Designing a nanobody against a bacterial response regulatory domain

Our target is a response regulatory domain-containing protein from bacteria, with this sequence: MSQKILVVDDCRLTREITRDMLDEAGFEVVTAECALSANPLIEASPPPDLILMDVVLPDVSGDRKARRMKSREVSRTIPVVLISTKPRDELRRLARQSGADGFLQKPLSRSLLLEEINRLLSS

The binder is a nanobody, numbered straight along its chain, and it starts as: EVQLVESGGGLVQPGRSLTLSCAASGFTASEVPMGWYRQAPGKQRELVAAIFDDVRVYADSVKGRFTISRDNAKNSIYLQMNSLRPEDTALYYCAAYFQVERKIYWGQGTQVTVSS

In silico complex, binder last:
């Protein structure tokens, strides 16, 4: 049974590129275009095993969404990785402040993406 | 100034091939996600193929027939379209996604018409 990754990104190009990286690695991928449309996927049965969350989303920023998820019992335990073009030190601070479990700087490489996901799923 | 200039469209018979080119200027093509979209009359614009880093993705309807590529020396991407069908008839657009701006830049499009 493959592990399920939710990708939240408002751009079709980047969503499909990220999906391909994850599909090739054997993950089941579901996608959302914004924080609001991610909600039914986060609350699904079974929920995602990990979420890749873009910080810049059209409705609610990904770091604020992650903070809300970590405050709720239904979603608190789902690992969240924040994705952004922001400088690495700033992104680290955003992850700490939101309670996110990791972060990756854009542009994403296949190797760094899979390394971070595998780190979080192996705990 | 970001510009995308498509070329290579035309009228072809079913089963033939075309190569579309997109010359990018104002940015480095390898540094952003790029792709090809198409829009048939009366339909919504749809993603055909995308490229970034070592990743290439395709719409199900074109898998095995179309190949996307990038030439970094020419700062260009290409779409090799083989085994063309009447259903591939559309205006084809080059696209580049600038994640910081959260903006897709579009070319003006090149028409591909497949008819017997």
């Amino acid at each position: 049974m493959s592990q399920k990754i939710l990708v939240v990104d408002d751009c079709r190009l980047t969503r499909e590129i990220t999906r391909d990286m994850l599909d090739e690695a054997g993950f089941e991928v579901v996608t959302a275009e914004c924080a609001l449309s991610a909600n039914p996927l986060i609350e699904a049965s079974p929920p995602p095993d990990l979420i890749l969350m873009d910080v810049v989303l059209p409705d609610v920023s990904g770091d604020r969404k992650a903070r809300r998820m970590k405050s709720r019992e239904v979603s608190r335990t789902i690992p969240v990785v924040l994705i952004s073009t922001k400088p690495r030190d700033e992104l680290r601070r955003l992850a700490r402040q939101s309670g996110a479990d990791g972060f990756l700087q854009k542009p994403l490489s296949r190797s760094l993406l899979l390394e971070e996901i595998n780190r979080l799923l192996s705990s | 100034e970001v510009q995308l200039v498509e070329s290579g469209g035309g009228l072809v018979q079913p089963g033939r091939s075309l190569t579309l080119s997109c010359a990018a200027s104002g940015f480095t093509a390898s540094e952003v996600p790029m792709g090809w979209y198409r829009q048939a009359p009366g339909k919504q614009r749809e993603l055909v193929a995308a490229i970034f880093d070592d990743v290439r993705v395709y719409a199900d309807s074109v898998k095995g027939r179309f190949t996307i590529s990038r030439d970094n020396a020419k700062n260009s991407i290409y779409l090799q379209m083989n085994s063309l069908r009447p259903e591939d008839t559309a205006l084809y657009y080059c696209a580049a996604y600038f994640q910081v701006e959260r903006k897709i830049y579009w070319g003006q499009g090149t028409q591909v018409t497949v008819s017997s």

Every structure and every effect on binding that we discuss is inferred by computation, and none has been measured.

We begin with M34W, in the binder's CDR1 loop. The methionine only grazes the target's L13, and tryptophan puts a broad, rigid ring system in its place. The modelled interface deteriorates, so the starting sequence remains our working design, the one each change has to beat. The variant cannot be placed reliably on the target. This position usually faces into a nanobody's core, so the extra bulk may disturb the loop from beneath.

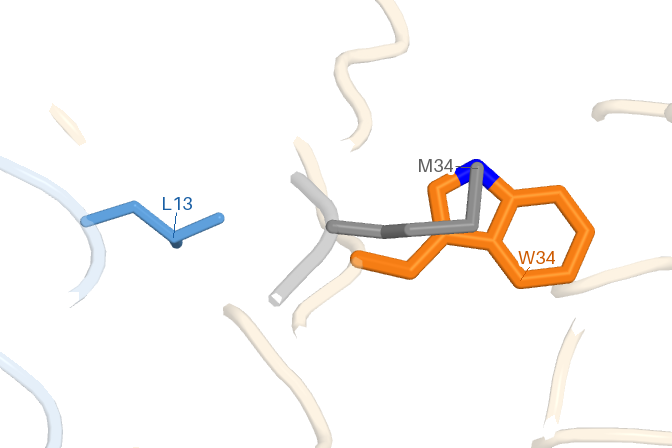
M34W is shown near the target's L13, with the old side chain in gray, the new one in orange and the target in blue. Dashes in these pictures mark polar contacts in a single prediction; a bond that most other predictions lack is treated as absent in the text.

Round two takes us to CDR3 for Q99L. The glutamine rests against the target's T14 and K106, and leucine trades its polar amide for hydrocarbon. The modelled interface is essentially unchanged, and we keep the glutamine. Leucine lies against the target's P107 instead. Elsewhere, binder P33 loses touch with target T14, and binder R102 comes near the similarly charged target K106. The gains and losses seem to cancel.

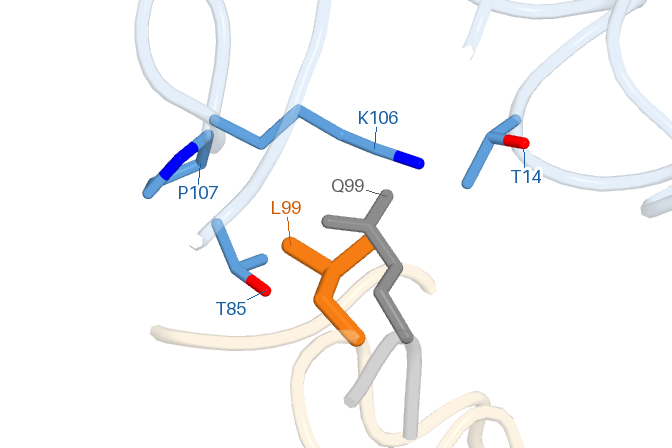
Q99L appears with the target's T14, T85, K106 and P107.

Further along CDR3, round three is R102K. The arginine forms a salt bridge with the target's D10 and leans on its V56 and P58. Lysine carries the same charge on a smaller tip. Here the modelled interface improves, and R102K enters the working design.

The lysine makes salt bridges to the target's D9, D10 and D54, and it hydrogen-bonds to the backbone of target V56 while still lying against that residue. Its compact ammonium group probably fits among these clustered aspartates better than arginine's wide, flat guanidinium. That apparently outweighs both the nearby positive charge of target K106 and the loss of binder P33's contact with target T14.

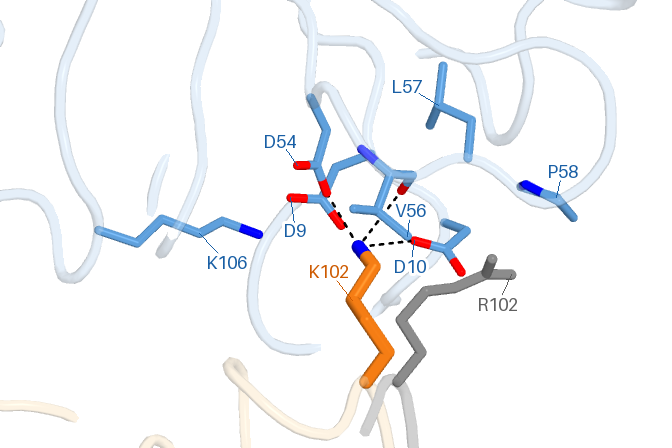
R102K is drawn among the target's D9, D10, D54, V56, P58 and K106.

Round four returns to CDR1 with P33M. In the working design this proline sits against I17, on a target helix, and methionine is a longer, more flexible hydrophobic residue. The modelled interface deteriorates sharply, and the proline stays. With no trustworthy arrangement of the complex to inspect, we can only suppose that methionine needs too much room, or that the loop depends on proline's stiffness.

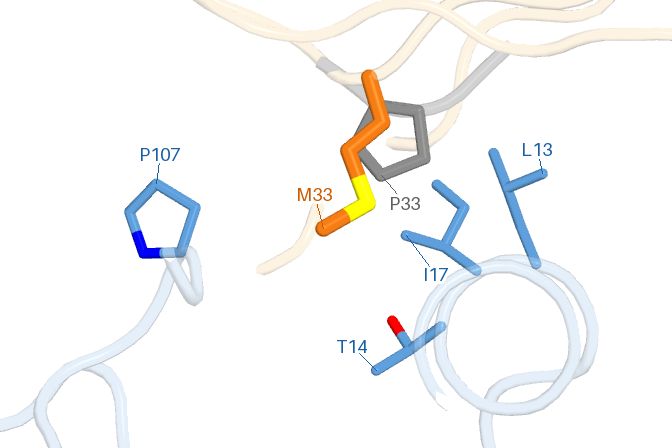
P33M is seen beside the target's L13, T14, I17 and P107.

At the same position, round five tries P33K, putting a positive charge where the proline meets target I17. The result is a large deterioration of the modelled interface, and we set it aside. Again no dependable binding geometry emerges. A charge beside isoleucine could be costly, but uncharged methionine also fares badly, so charge is unlikely to be the whole explanation.

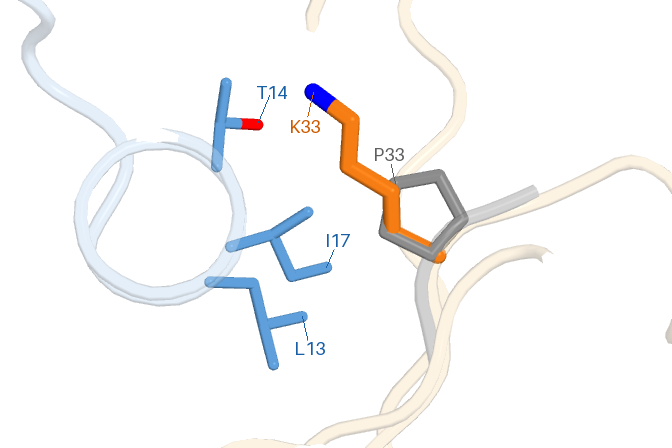
P33K, laid onto the earlier design's pose, is shown with the target's L13, T14 and I17.

Round six is F52K, in CDR2. The phenylalanine ring lies against the target's I17 and P107, and lysine offers a slender chain with a charged end. The modelled interface deteriorates badly, so we retain the ring. Where this variant would sit is uncertain. A reasonable inference is that those nonpolar target residues lose their cover and offer the charge nothing in return.

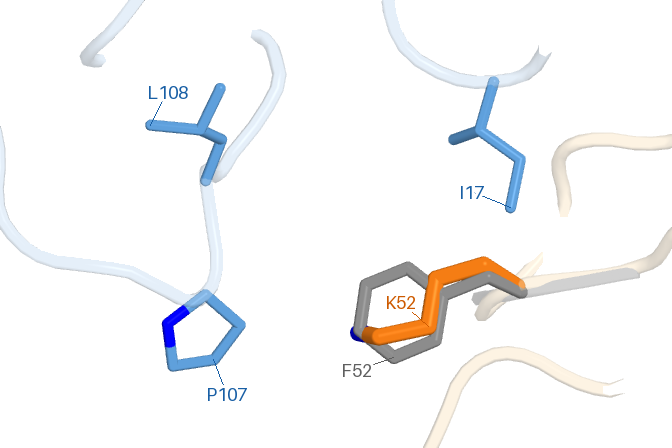
F52K is overlaid on the earlier design's pose, next to the target's I17, P107 and L108.

In round seven we make D54L. This is the binder's own D54, in CDR2, which forms a salt bridge with the target's R110. Leucine is similarly branched but neutral. With it, the modelled interface deteriorates steeply, and the change is dropped. The prediction settles on no clear complex, but leucine cannot pair with arginine as aspartate does, which suggests that the salt bridge helps hold the binder in position.

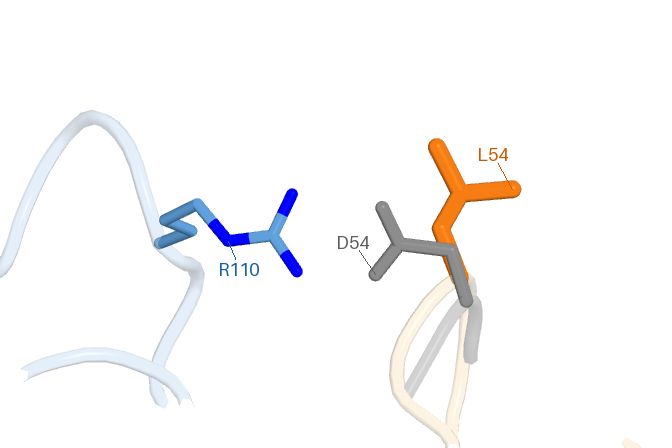
The binder's D54L change is shown with the target's R110.

Round eight, I51L, moves a branch point within a CDR2 side chain that has only a glancing contact with target I17. The modelled interface deteriorates, and isoleucine keeps its place. The variant's placement is unreliable, and the contacts do not explain the result. Perhaps the isoleucine supports the shape of CDR2 from within.

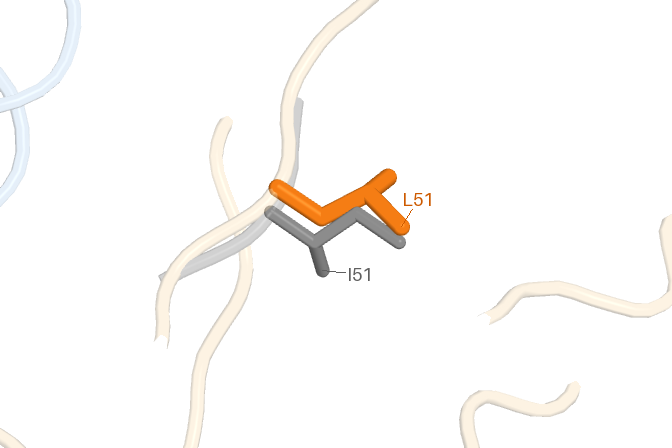
I51L is shown with no target residue near enough to be drawn.

Round nine is P33L, which offers target I17 a branched hydrophobic neighbor in place of the CDR1 proline. A severe deterioration of the modelled interface follows, and the working design stands. There is no credible geometry to examine here either. Methionine, lysine and leucine differ in chemistry, yet all reach further than proline and all release its constraint on the backbone. Either could be responsible, and these variants cannot tell us which.

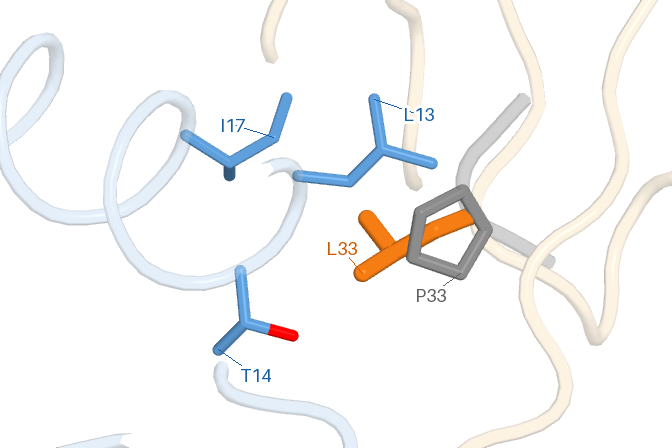
P33L is pictured alongside the target's L13, T14 and I17.

For round ten we go to CDR3 and Y97H. The tyrosine touches the target's C11, and histidine is a smaller, more polar aromatic residue. The modelled interface deteriorates greatly, so histidine is not carried forward. We cannot read new contacts with any assurance. Possibly the smaller ring gives up tyrosine's packing without supplying anything to replace it.

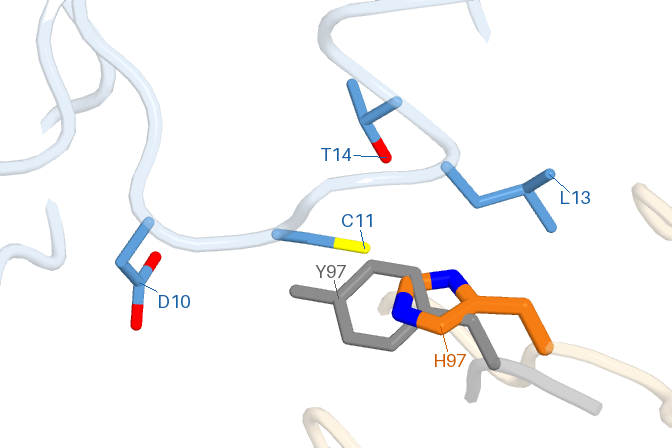
Y97H appears with the target's D10, C11, L13 and T14.

Round eleven, Y97E, replaces that same tyrosine against target C11 with a flexible, negatively charged side chain. The modelled interface improves greatly, and Y97E joins R102K in the working design.

Glutamate keeps the contact with target C11 and also lies against L13. It hydrogen-bonds to the target's backbone at R12, L13 and T14, and to the T14 side chain. Those residues begin a helix, where backbone NH groups lack their usual partners and present a partial positive charge. A carboxylate is well suited to cap such a site, which would explain why glutamate outperforms both tyrosine and histidine. Around it, binder P33 now reaches target L13, binder V57 reaches target I17, and binder Q99 hydrogen-bonds to target T14, while binder A50 loses contact with I17.

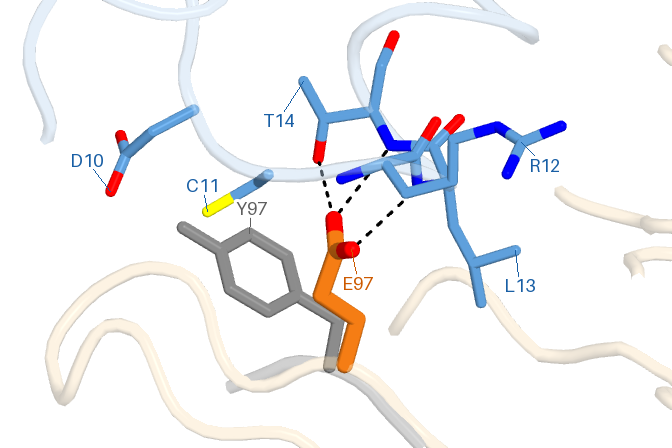
Y97E appears with the target's D10, C11, R12, L13 and T14.

Round twelve is E31D, shortening an acidic CDR1 residue that has no consistent contact with the target. The modelled interface holds about level, and we stay with glutamate. Aspartate finds no steady partner either, so the difference in length probably matters little here.

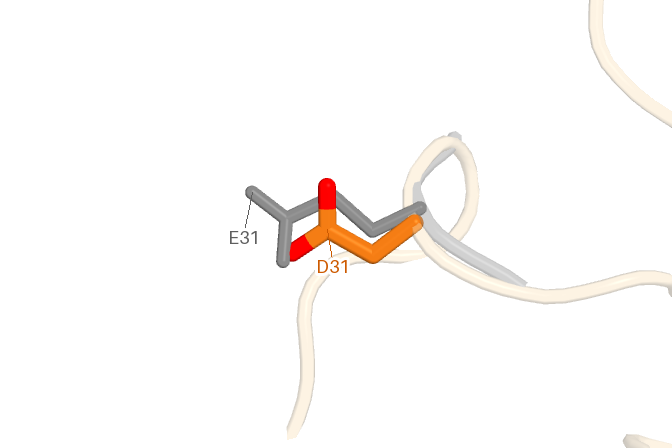
E31D is shown without target residues, since none lies close enough.

With round thirteen, F52L, we revisit the CDR2 ring that rests on the target's I17 and P107. Leucine is still hydrophobic, but smaller. The modelled interface deteriorates, and phenylalanine remains. Leucine holds on to I17 but no longer reaches P107. Meanwhile binder A50 regains its contact with target I17, and binder P33 loses its own. Taken with the earlier lysine, this suggests that the position needs a nonpolar side chain broad enough to span from the target's helix to the loop carrying P107.

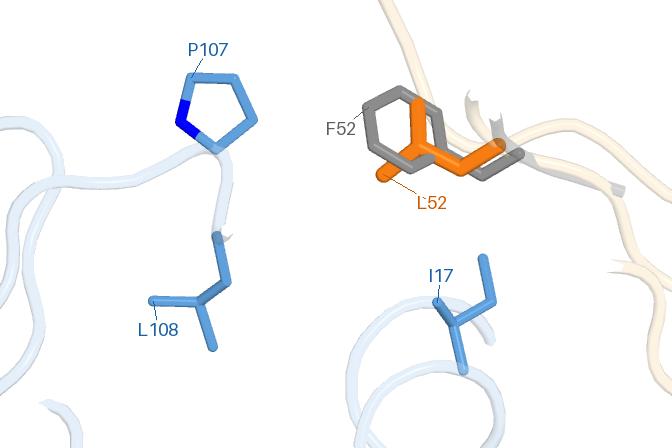
F52L is drawn beside the target's I17, P107 and L108.

Round fourteen is G35L. This CDR1 glycine just brushes the target's L13, and leucine adds a hydrophobic side chain where there is none. The modelled interface deteriorates heavily, so we keep glycine. No convincing complex is predicted. My reading is that the absence of a side chain may leave the room that target L13, or the binder's own neighboring residues, need.

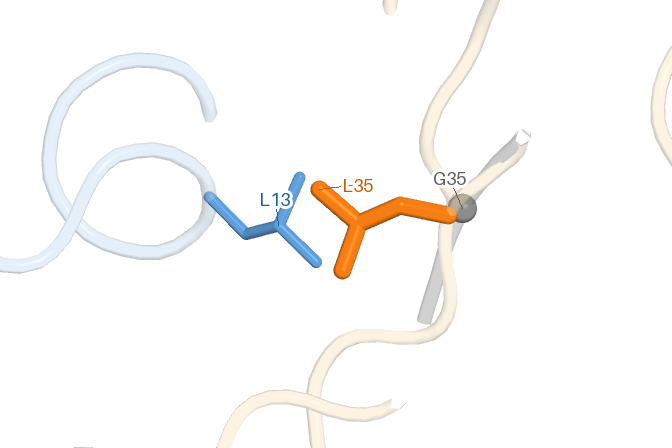
G35L, superimposed on the earlier design's pose, is shown with the target's L13.

In round fifteen, V100Y puts a large aromatic residue in place of the CDR3 valine that touches target T85. It makes little difference to the modelled interface, and valine stays. Tyrosine touches the same threonine and picks up no other partner, so the added bulk appears to be tolerated but unused.

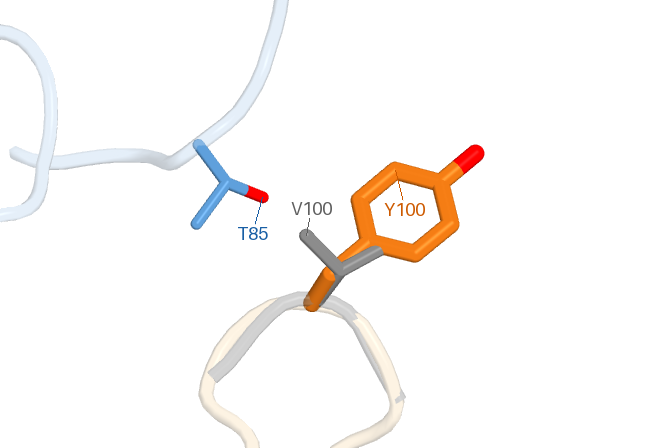
V100Y is seen next to the target's T85.

Round sixteen is K102N. This CDR3 lysine pairs with the target's D9, D10 and D54, lies against its C11 and V56, and hydrogen-bonds to the V56 backbone, though it also sits near the positive K106. Asparagine is shorter and neutral. The modelled interface deteriorates by a wide margin, and we hold on to lysine.

Asparagine hydrogen-bonds to target D10 and still touches C11, and binder A50 regains target I17, but the salt bridges and the V56 contacts are gone. Relief from the like charge seems a poor trade for those. Lysine ahead of arginine, and far ahead of asparagine, is what we would expect if this acidic pocket prefers a compact positive charge on a long stalk.

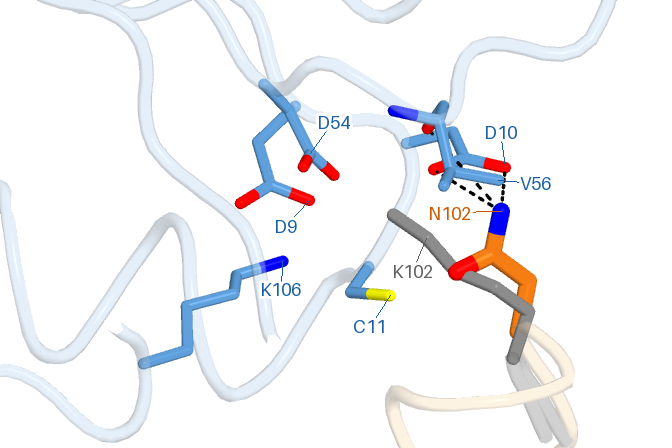
K102N is drawn among the target's D9, D10, C11, D54, V56 and K106.

The best design overall therefore carries Y97E/R102K. Its modelled interface is greatly improved over the start and is predicted with confidence. Its sequence is: EVQLVESGGGLVQPGRSLTLSCAASGFTASEVPMGWYRQAPGKQRELVAAIFDDVRVYADSVKGRFTISRDNAKNSIYLQMNSLRPEDTALYYCAAEFQVEKKIYWGQGTQVTVSS

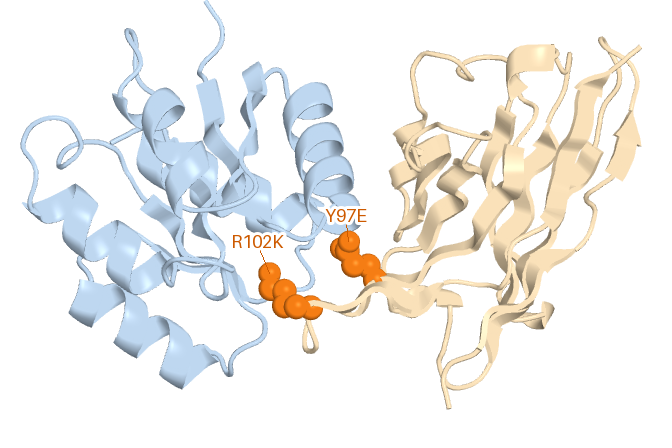
The whole final complex is shown with the target in pale blue, the binder in pale orange and the Y97E/R102K side chains as orange spheres.

So what does this target want from a binder? The predictions favor charged anchors in CDR3, each matched to a local feature. At binder position 97 they favor glutamate, capping the start of the target helix at R12, L13 and T14. At 102 they favor lysine, reaching into the target's D9, D10 and D54. In CDR2, they favor keeping the binder's aspartate at 54 opposite target R110.

Along the helix, they favor a close, largely nonpolar fit, with the binder's proline at 33 against target L13 and I17, and its phenylalanine at 52 spanning target I17 and P107. Binder Y37, L47, V55 and V57 also line that helix, although no round tests them. Binder positions 31, 99 and 100 each accept the one alternative tried, without benefit.

The predictions argue against longer side chains at binder position 33, added bulk at 34 or 35, a smaller or charged residue at 52, histidine at 97, and removing the charge at 54 or 102. They also favor leaving binder I51 alone, since even a residue that hardly meets the target may hold its neighbors where the target needs them.